Side chain swaps in a minibinder against IscA

The target was the Fe-S cluster assembly iron-binding protein IscA from Laceyella.

Target sequence: MHIEISAGALSRLLEAKPTEEAALRVAAITEGCGCGADVVFEMNWDYVKPDDLVVAVSPALRMVLDRESAQFFGADLAVDWHDRNQAYVLKNKEQIFSNRLLLY

Starting binder sequence: GLSPEEEAREARNKRLRARIRALIREFRRLLFSKLSEEEKRREAARIAREAYRLLLKLDPKDGNEEFRRRAVAEILRYYKGEARREYLRARRQ

The two are predicted to dock like this:
Amino acid sequence: MHIEISAGALSRLLEAKPTEEAALRVAAITEGCGCGADVVFEMNWDYVKPDDLVVAVSPALRMVLDRESAQFFGADLAVDWHDRNQAYVLKNKEQIFSNRLLLY
Amino acid sequence: GLSPEEEAREARNKRLRARIRALIREFRRLLFSKLSEEEKRREAARIAREAYRLLLKLDPKDGNEEFRRRAVAEILRYYKGEARREYLRARRQ
């Protein structure tokens, strides 16, 4: 998986990072009968779990995804910052998954 | 489209799932907090009790089975106390 983070998003994430060990978890959570129509996106700090996909997006920031989330996002993922929404943007080359993603 | 009853059920399930996800996020924030270990244990028990209470309200079917299984697994990472046993007993009824 190839991950890009804009300079604006990266600086804000690093400022919010609670500890050296914290990794940024990005998740696509399928709800309902599993047909994929209802997907919830989340972003939060967590420890690295066994079987996580781990991507070092900078020397100070690792991103982690569980297997299902990595499969959902596919080959590429991008994180940006939306000034008007005061929130993160989660997208790939083809679509915007969320432009109001909050960090918890 | 959906009947008013079906719409109300879907809305209720969606709200319950969102509340449960928020409680799981509280566990993650607790991990990185500066609270004492005793305070973390008390908070984890409080959060777990509420999460399990909401899980009992969630429709046992209608696409919630996978969500429930994942939520219970997540809670178990942070809490192994009495509220979990109470939840399992209640689920059998």
């Amino acid at each position: 998986m190839h991950i890009e983070i804009s300079a604006g998003a990266l600086s804000r994430l690093l400022e919010a990072k609670p500890t050296e060990e914290a990794a940024l978890r990005v998740a696509a959570i399928t709800e309902g009968c599993g047909c994929g129509a209802d997907v919830v996106f989340e972003m939060n700090w967590d420890y690295v779990k066994p079987d996580d996909l781990v991507v070092a997006v900078s020397p100070a920031l690792r991103m982690v995804l569980d297997r299902e989330s990595a499969q959902f996002f596919g080959a590429d993922l991008a994180v940006d910052w939306h000034d008007r929404n005061q929130a993160y943007v989660l997208k790939n080359k083809e679509q915007i998954f969320s432009n109001r993603l909050l960090l918890y | 489209g959906l009947s008013p009853e079906e719409e109300a059920r879907e809305a209720r399930n969606k709200r319950l799932r969102a509340r449960i996800r928020a409680l799981i996020r509280e566990f993650r924030r607790l991990l990185f907090s500066k609270l004492s270990e005793e305070e973390k244990r008390r908070e984890a028990a409080r959060i777990a009790r509420e999460a399990y209470r909401l899980l009992l309200k969630l429709d046992p079917k209608d696409g919630n089975e996978e969500f429930r299984r994942r939520a219970v697994a997540e809670i178990l990472r942070y809490y192994k106390g009495e509220a979990r046993r109470e939840y399992l007993r209640a689920r059998r009824q």

All structures and binding outcomes described here were predicted by a computational model, and none was measured.

The first step, F32Y/G63P in the starting binder, was predicted to be deleterious. Binder F32, on helix 1, had rested against target P18, A22, W45, D46 and Y47, while loop residue G63 had grazed target G32 and C33. The model could not place the variant reliably. Either the added hydroxyl or a stiffer loop may have been responsible, and the starting design remained the current lead.

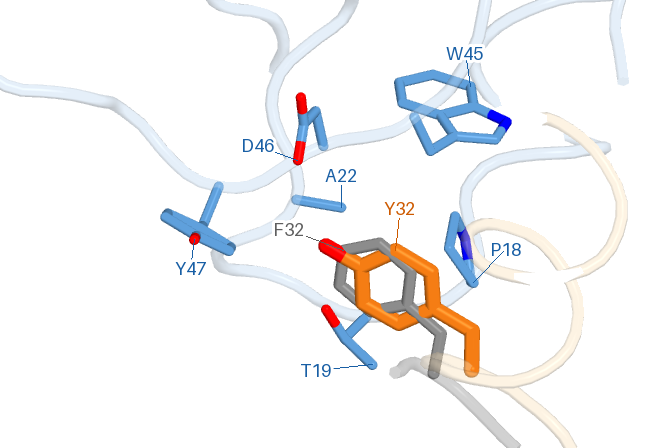
F32Y is shown with the old side chain in gray, the new one in orange, and target P18, T19, A22, W45, D46 and Y47 in blue. Only one of the repeated predictions is pictured each time, with dashes for its possible hydrogen bonds; the text counts only contacts that most of the models share.

With R70L, on binder helix 3, computed binding went down. The arginine had made only light contact with target I29, T30 and E68, yet the leucine variant had no dependable bound position. A positive charge near the acidic E68 may have mattered more than that light contact suggested.

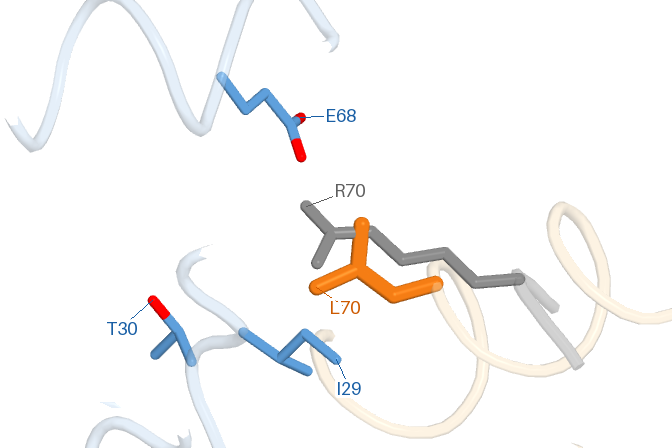
R70L is shown beside target I29, T30 and E68.

R29I, on binder helix 1, was predicted to be neutral. Arginine and isoleucine both just brushed target Y104, so little changed locally, although binder E66 came near the similarly charged target E68. The swap was not carried forward.

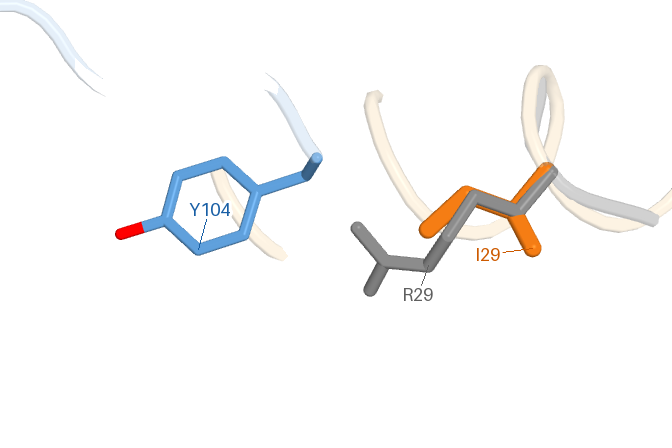
R29I appears next to target Y104.

L31Q made the binder more likely to bind, by the model. The leucine on helix 1 had leaned against target Y47. Glutamine preserved that contact and added a hydrogen bond to target D46, which suggested that an amide suited this partly polar surface better than a pure hydrocarbon. This variant became the current lead.

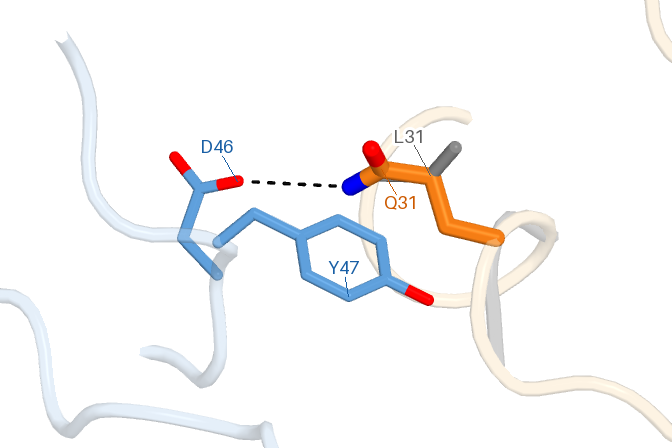
L31Q is drawn with target D46 and Y47.

The next step, R25I, was predicted to diminish binding. Binder R25, on helix 1, had formed a salt bridge with target E42 and lain against target Y104, whereas isoleucine retained only the tyrosine contact. Among other shifts, binder E74 lost its salt bridge to target K49. The missing charge at E42 was a plausible cause, and the arginine stayed.

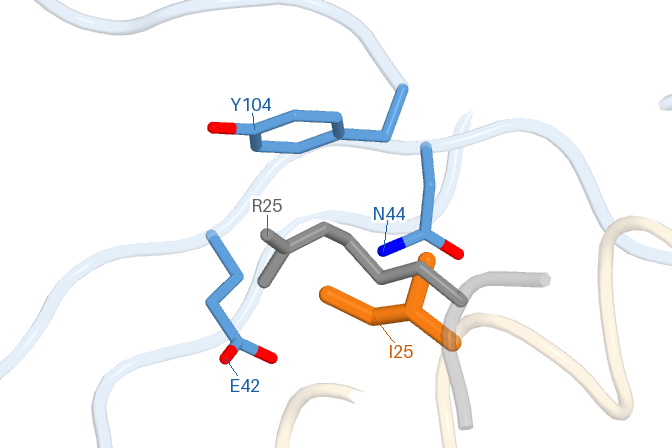
R25I is seen among target E42, N44 and Y104.

R29M was computed to be strongly unfavorable. In the current lead, binder R29 lay against target Y104, and with methionine the model found no convincing arrangement of the complex. Isoleucine had been tolerated here before L31Q was adopted, so a simple need for positive charge did not fit. The contacts left the size of this loss unexplained.

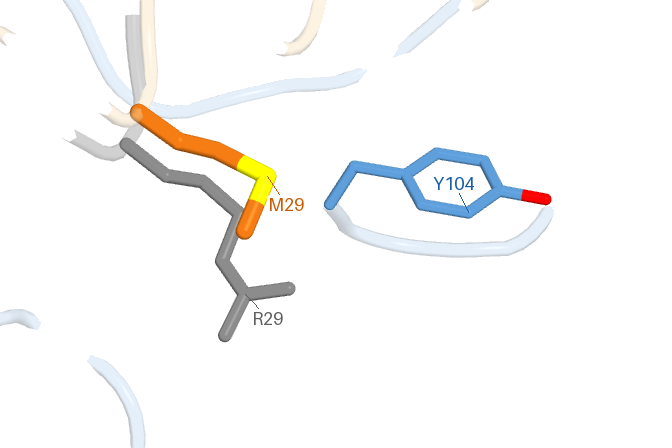
R29M is shown alongside target Y104.

Computed binding fell sharply with R28T/R70Y. Binder R28, on helix 1, had made a hydrogen bond to target N44 and a salt bridge to target D46, despite sitting near the positive target K49. Binder R70 had only skimmed target D66 and E68. The variant could not be positioned with confidence. Threonine lacks the reach and charge of arginine, a likely liability at position 28, but the effects of the two swaps could not be separated.

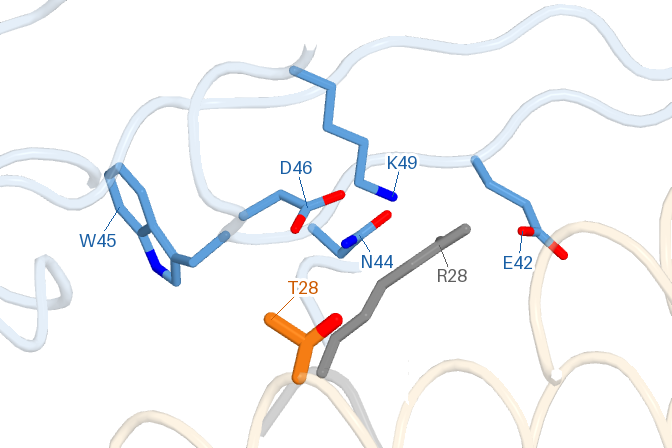
R28T is pictured with target E42, N44, W45, D46 and K49.

F27L was predicted to boost binding greatly. Neither phenylalanine nor leucine at this helix 1 position kept up any contact with the target, and the differences lay elsewhere. Binder R28 exchanged its salt bridge with target D46 for one with E42 and no longer sat near target K49. Binder Q31 gained a hydrogen bond to K49, binder E74 lost its salt bridge to that lysine, and binder R69 paired with target E68. The smaller side chain may have let the binder's helices settle differently, though this was only an inference. F27L joined L31Q in the current lead.

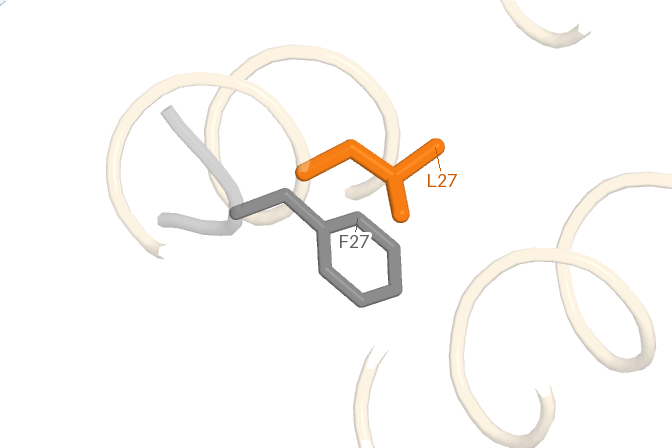
F27L is shown with no target residue near enough to be drawn.

The pair R21Y/Q31I left the design much less likely to bind, by the model. Binder R21, on helix 1, had covered target I29 and V40 while forming salt bridges with target E31 and E42, but tyrosine held no lasting contact. At binder position 31, isoleucine gave up the hydrogen bonds to target D46 and K49 and hardly reached Y47. The binder shifted on the target, and its R17 parted from target E31. Both swaps removed polar interactions, so either could have contributed.

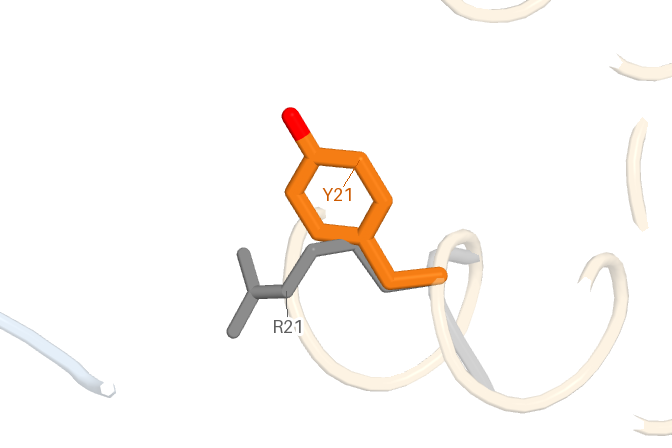
R21Y is shown with the old binder laid onto the new pose and no target residue close enough to draw.

R70K was computed to be unfavorable. In the current lead, binder R70 had become well engaged, with salt bridges to target D66 and E68, hydrogen bonds to target S69 and the backbone of A28, and contact with target I29. Lysine kept only the bridge to E68. Charge alone therefore seemed insufficient, probably because lysine's amine cannot reach as many partners at once as arginine's broad guanidinium group.

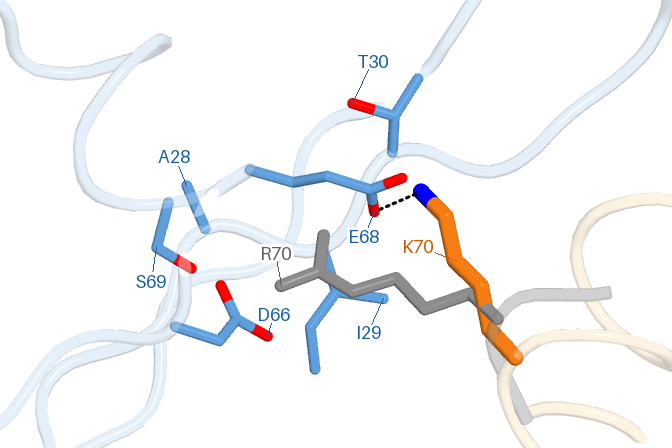
R70K appears with target A28, I29, T30, D66, E68 and S69.

Computed binding went up with F67W/E74R, both on binder helix 3. Tryptophan maintained the phenylalanine's contact with target E31 and added a hydrogen bond to it, as an indole NH allows. Binder E74 had been near the negative target D66, and arginine removed that pairing of like charges while lightly touching target I29. Binder R28 regained its salt bridge to target D46, although binder R69 and R70 lost theirs to target E68 and D66, respectively. Either swap could have supplied the benefit, and both passed into the current lead.

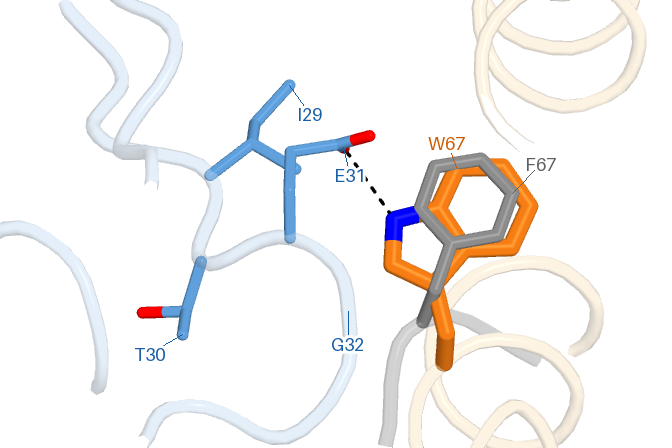
F67W is drawn beside target I29, T30, E31 and G32.

G63M left computed binding essentially unchanged. The glycine in the binder's loop had scarcely met target G32, whereas methionine settled against target E31 and G32. The extra contact brought no predicted advantage, and the current lead kept glycine.

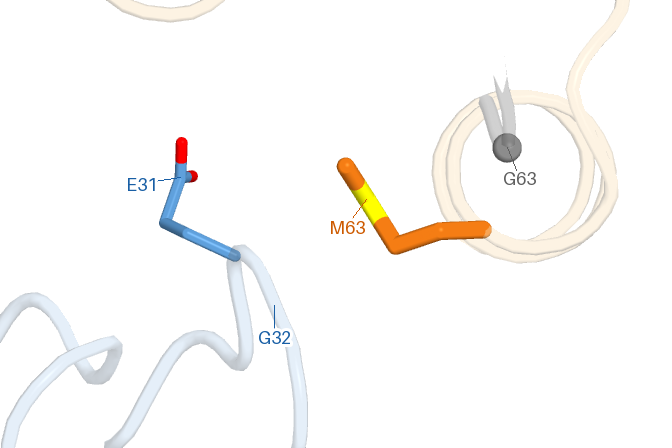
G63M is pictured next to target E31 and G32.

Q31L, which restored the starting residue, was predicted to be strongly deleterious. Leucine still lay against target D46 and Y47 but could not make the glutamine's hydrogen bonds to target D46 and K49. Binder R28 also lost its salt bridge to D46, and binder Y78 its contact with K49. Together with the earlier L31Q step, this suggested that hydrogen bonding at position 31 mattered beyond simply filling the space.

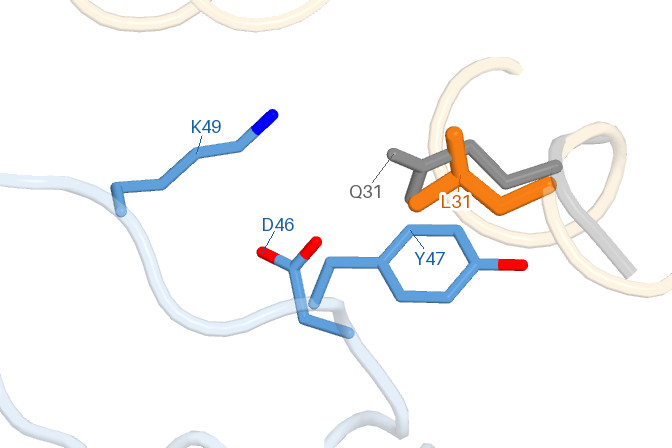
Q31L is seen with target D46, Y47 and K49.

The model rated R21M/R28E far less likely to bind and gave it no trustworthy placement. Binder R21 had paired with target E31 and E42, and binder R28 with target D46, besides hydrogen bonding to N44. Removing one positive charge and reversing another probably suited this acidic surface poorly, but the share of each swap was unknown.

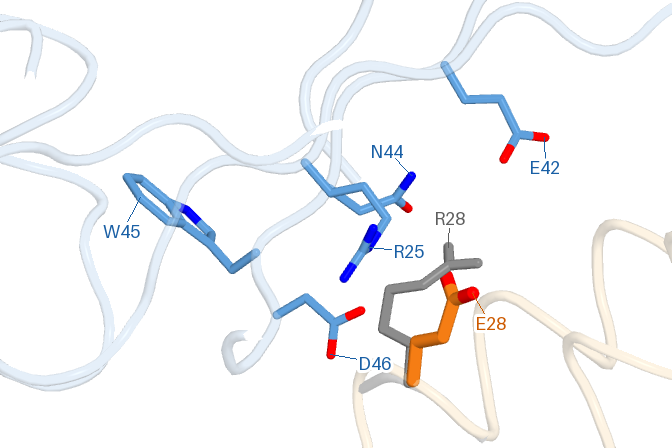
R28E is shown with the variant laid onto the earlier design's pose, near target R25, E42, N44, W45 and D46.

F32W/R70Y was predicted to diminish binding severely. Like binder F32, tryptophan covered target P18, T19, A22, W45, D46 and Y47, and it added a hydrogen bond to the W45 backbone. Binder R70 by now only grazed target T30 and E68, and its tyrosine replacement rested on target I29, which binder R21 ceased to contact. These modest changes did not account for so large a loss, and neither swap could be singled out.

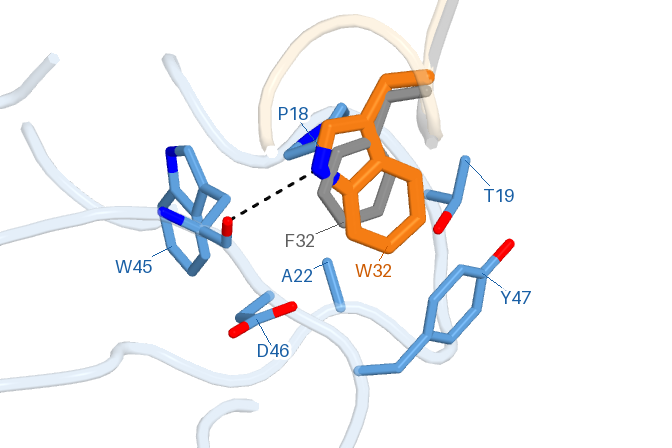
F32W appears among target P18, T19, A22, W45, D46 and Y47.

On its own, F32N was computed to be highly unfavorable. The binder's phenylalanine had spanned the target patch formed by P18, T19, A22 and W45 through Y47, and with asparagine the model settled on no reliable complex. A small polar side chain presumably could not replace the broad nonpolar contact of the ring.

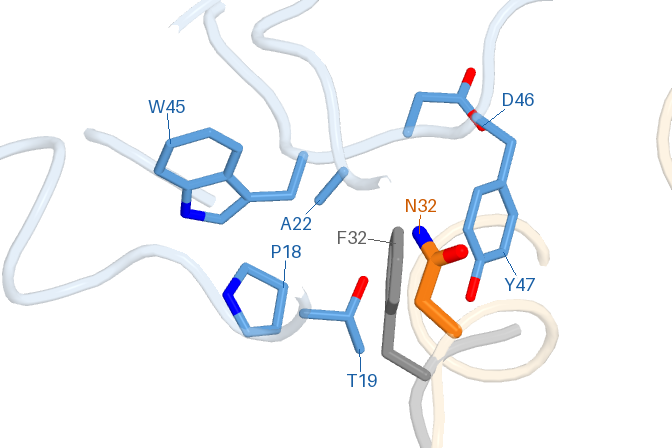
F32N is overlaid on the earlier design's pose, with target P18, T19, A22, W45, D46 and Y47.

With R29Y/F32S, computed binding dropped steeply. Binder R29 had been at the edge of target Y104, and binder F32 on its patch around target W45 and Y47. The variant's position on the target was uncertain. Loss of the ring at position 32 was a reasonable explanation in view of F32N, although a contribution from R29Y could not be excluded.

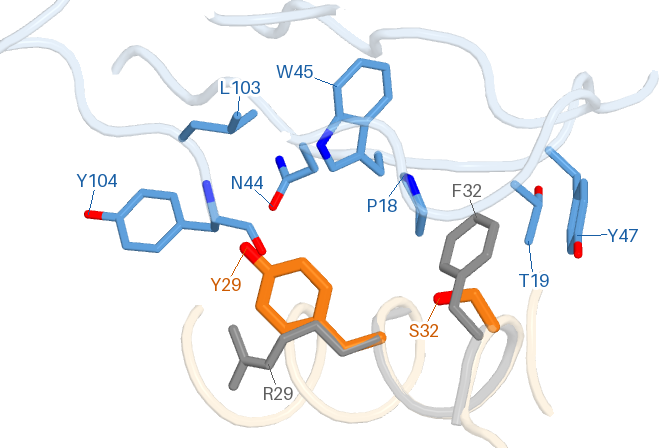
R29Y/F32S is overlaid on the earlier design's pose, with target P18, T19, N44, W45, Y47, L103 and Y104.

The best design of the series carried F27L/L31Q/F67W/E74R. By the model it was far more likely to bind than the starting design, and its interface was predicted with confidence.

Final binder sequence: GLSPEEEAREARNKRLRARIRALIRELRRLQFSKLSEEEKRREAARIAREAYRLLLKLDPKDGNEEWRRRAVARILRYYKGEARREYLRARRQ

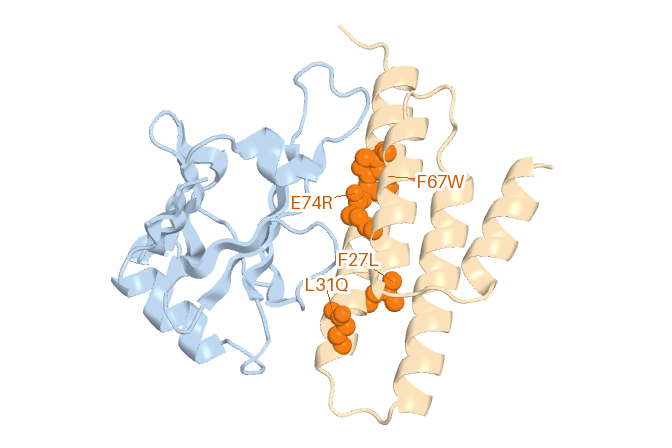
The whole final complex is shown with the target in pale blue, the binder in pale orange, and the side chains that differ from the start as orange spheres.

Overall, the predictions favored a row of arginines on binder helix 1 facing the target's acidic residues: R17 at target E31, R21 at target E31 and E42, R25 at target E42, and R28 at target D46 and neighboring N44. Of these, only R25 was swapped alone, so the case for the others rested on contacts or paired swaps. Further along that helix, the model preferred glutamine at position 31, hydrogen bonding to target D46 and K49, and phenylalanine at position 32, covering the patch around target P18, W45 and Y47. Leucine was strongly preferred to phenylalanine at binder position 27, apparently through an indirect effect.

On binder helix 3, the predictions favored arginine over lysine or leucine at position 70, and W67 and R74 as a pair, with the tryptophan hydrogen bonding to target E31. Binder Y78 added contacts with target D46 and K49. The changes to avoid, by the model, were removing or reversing the positive charges that faced target carboxylates, making position 31 nonpolar, and putting a small polar residue at position 32. No swap tried at binder position 29 or 63 offered a predicted gain, and methionine at 29 carried a large predicted cost.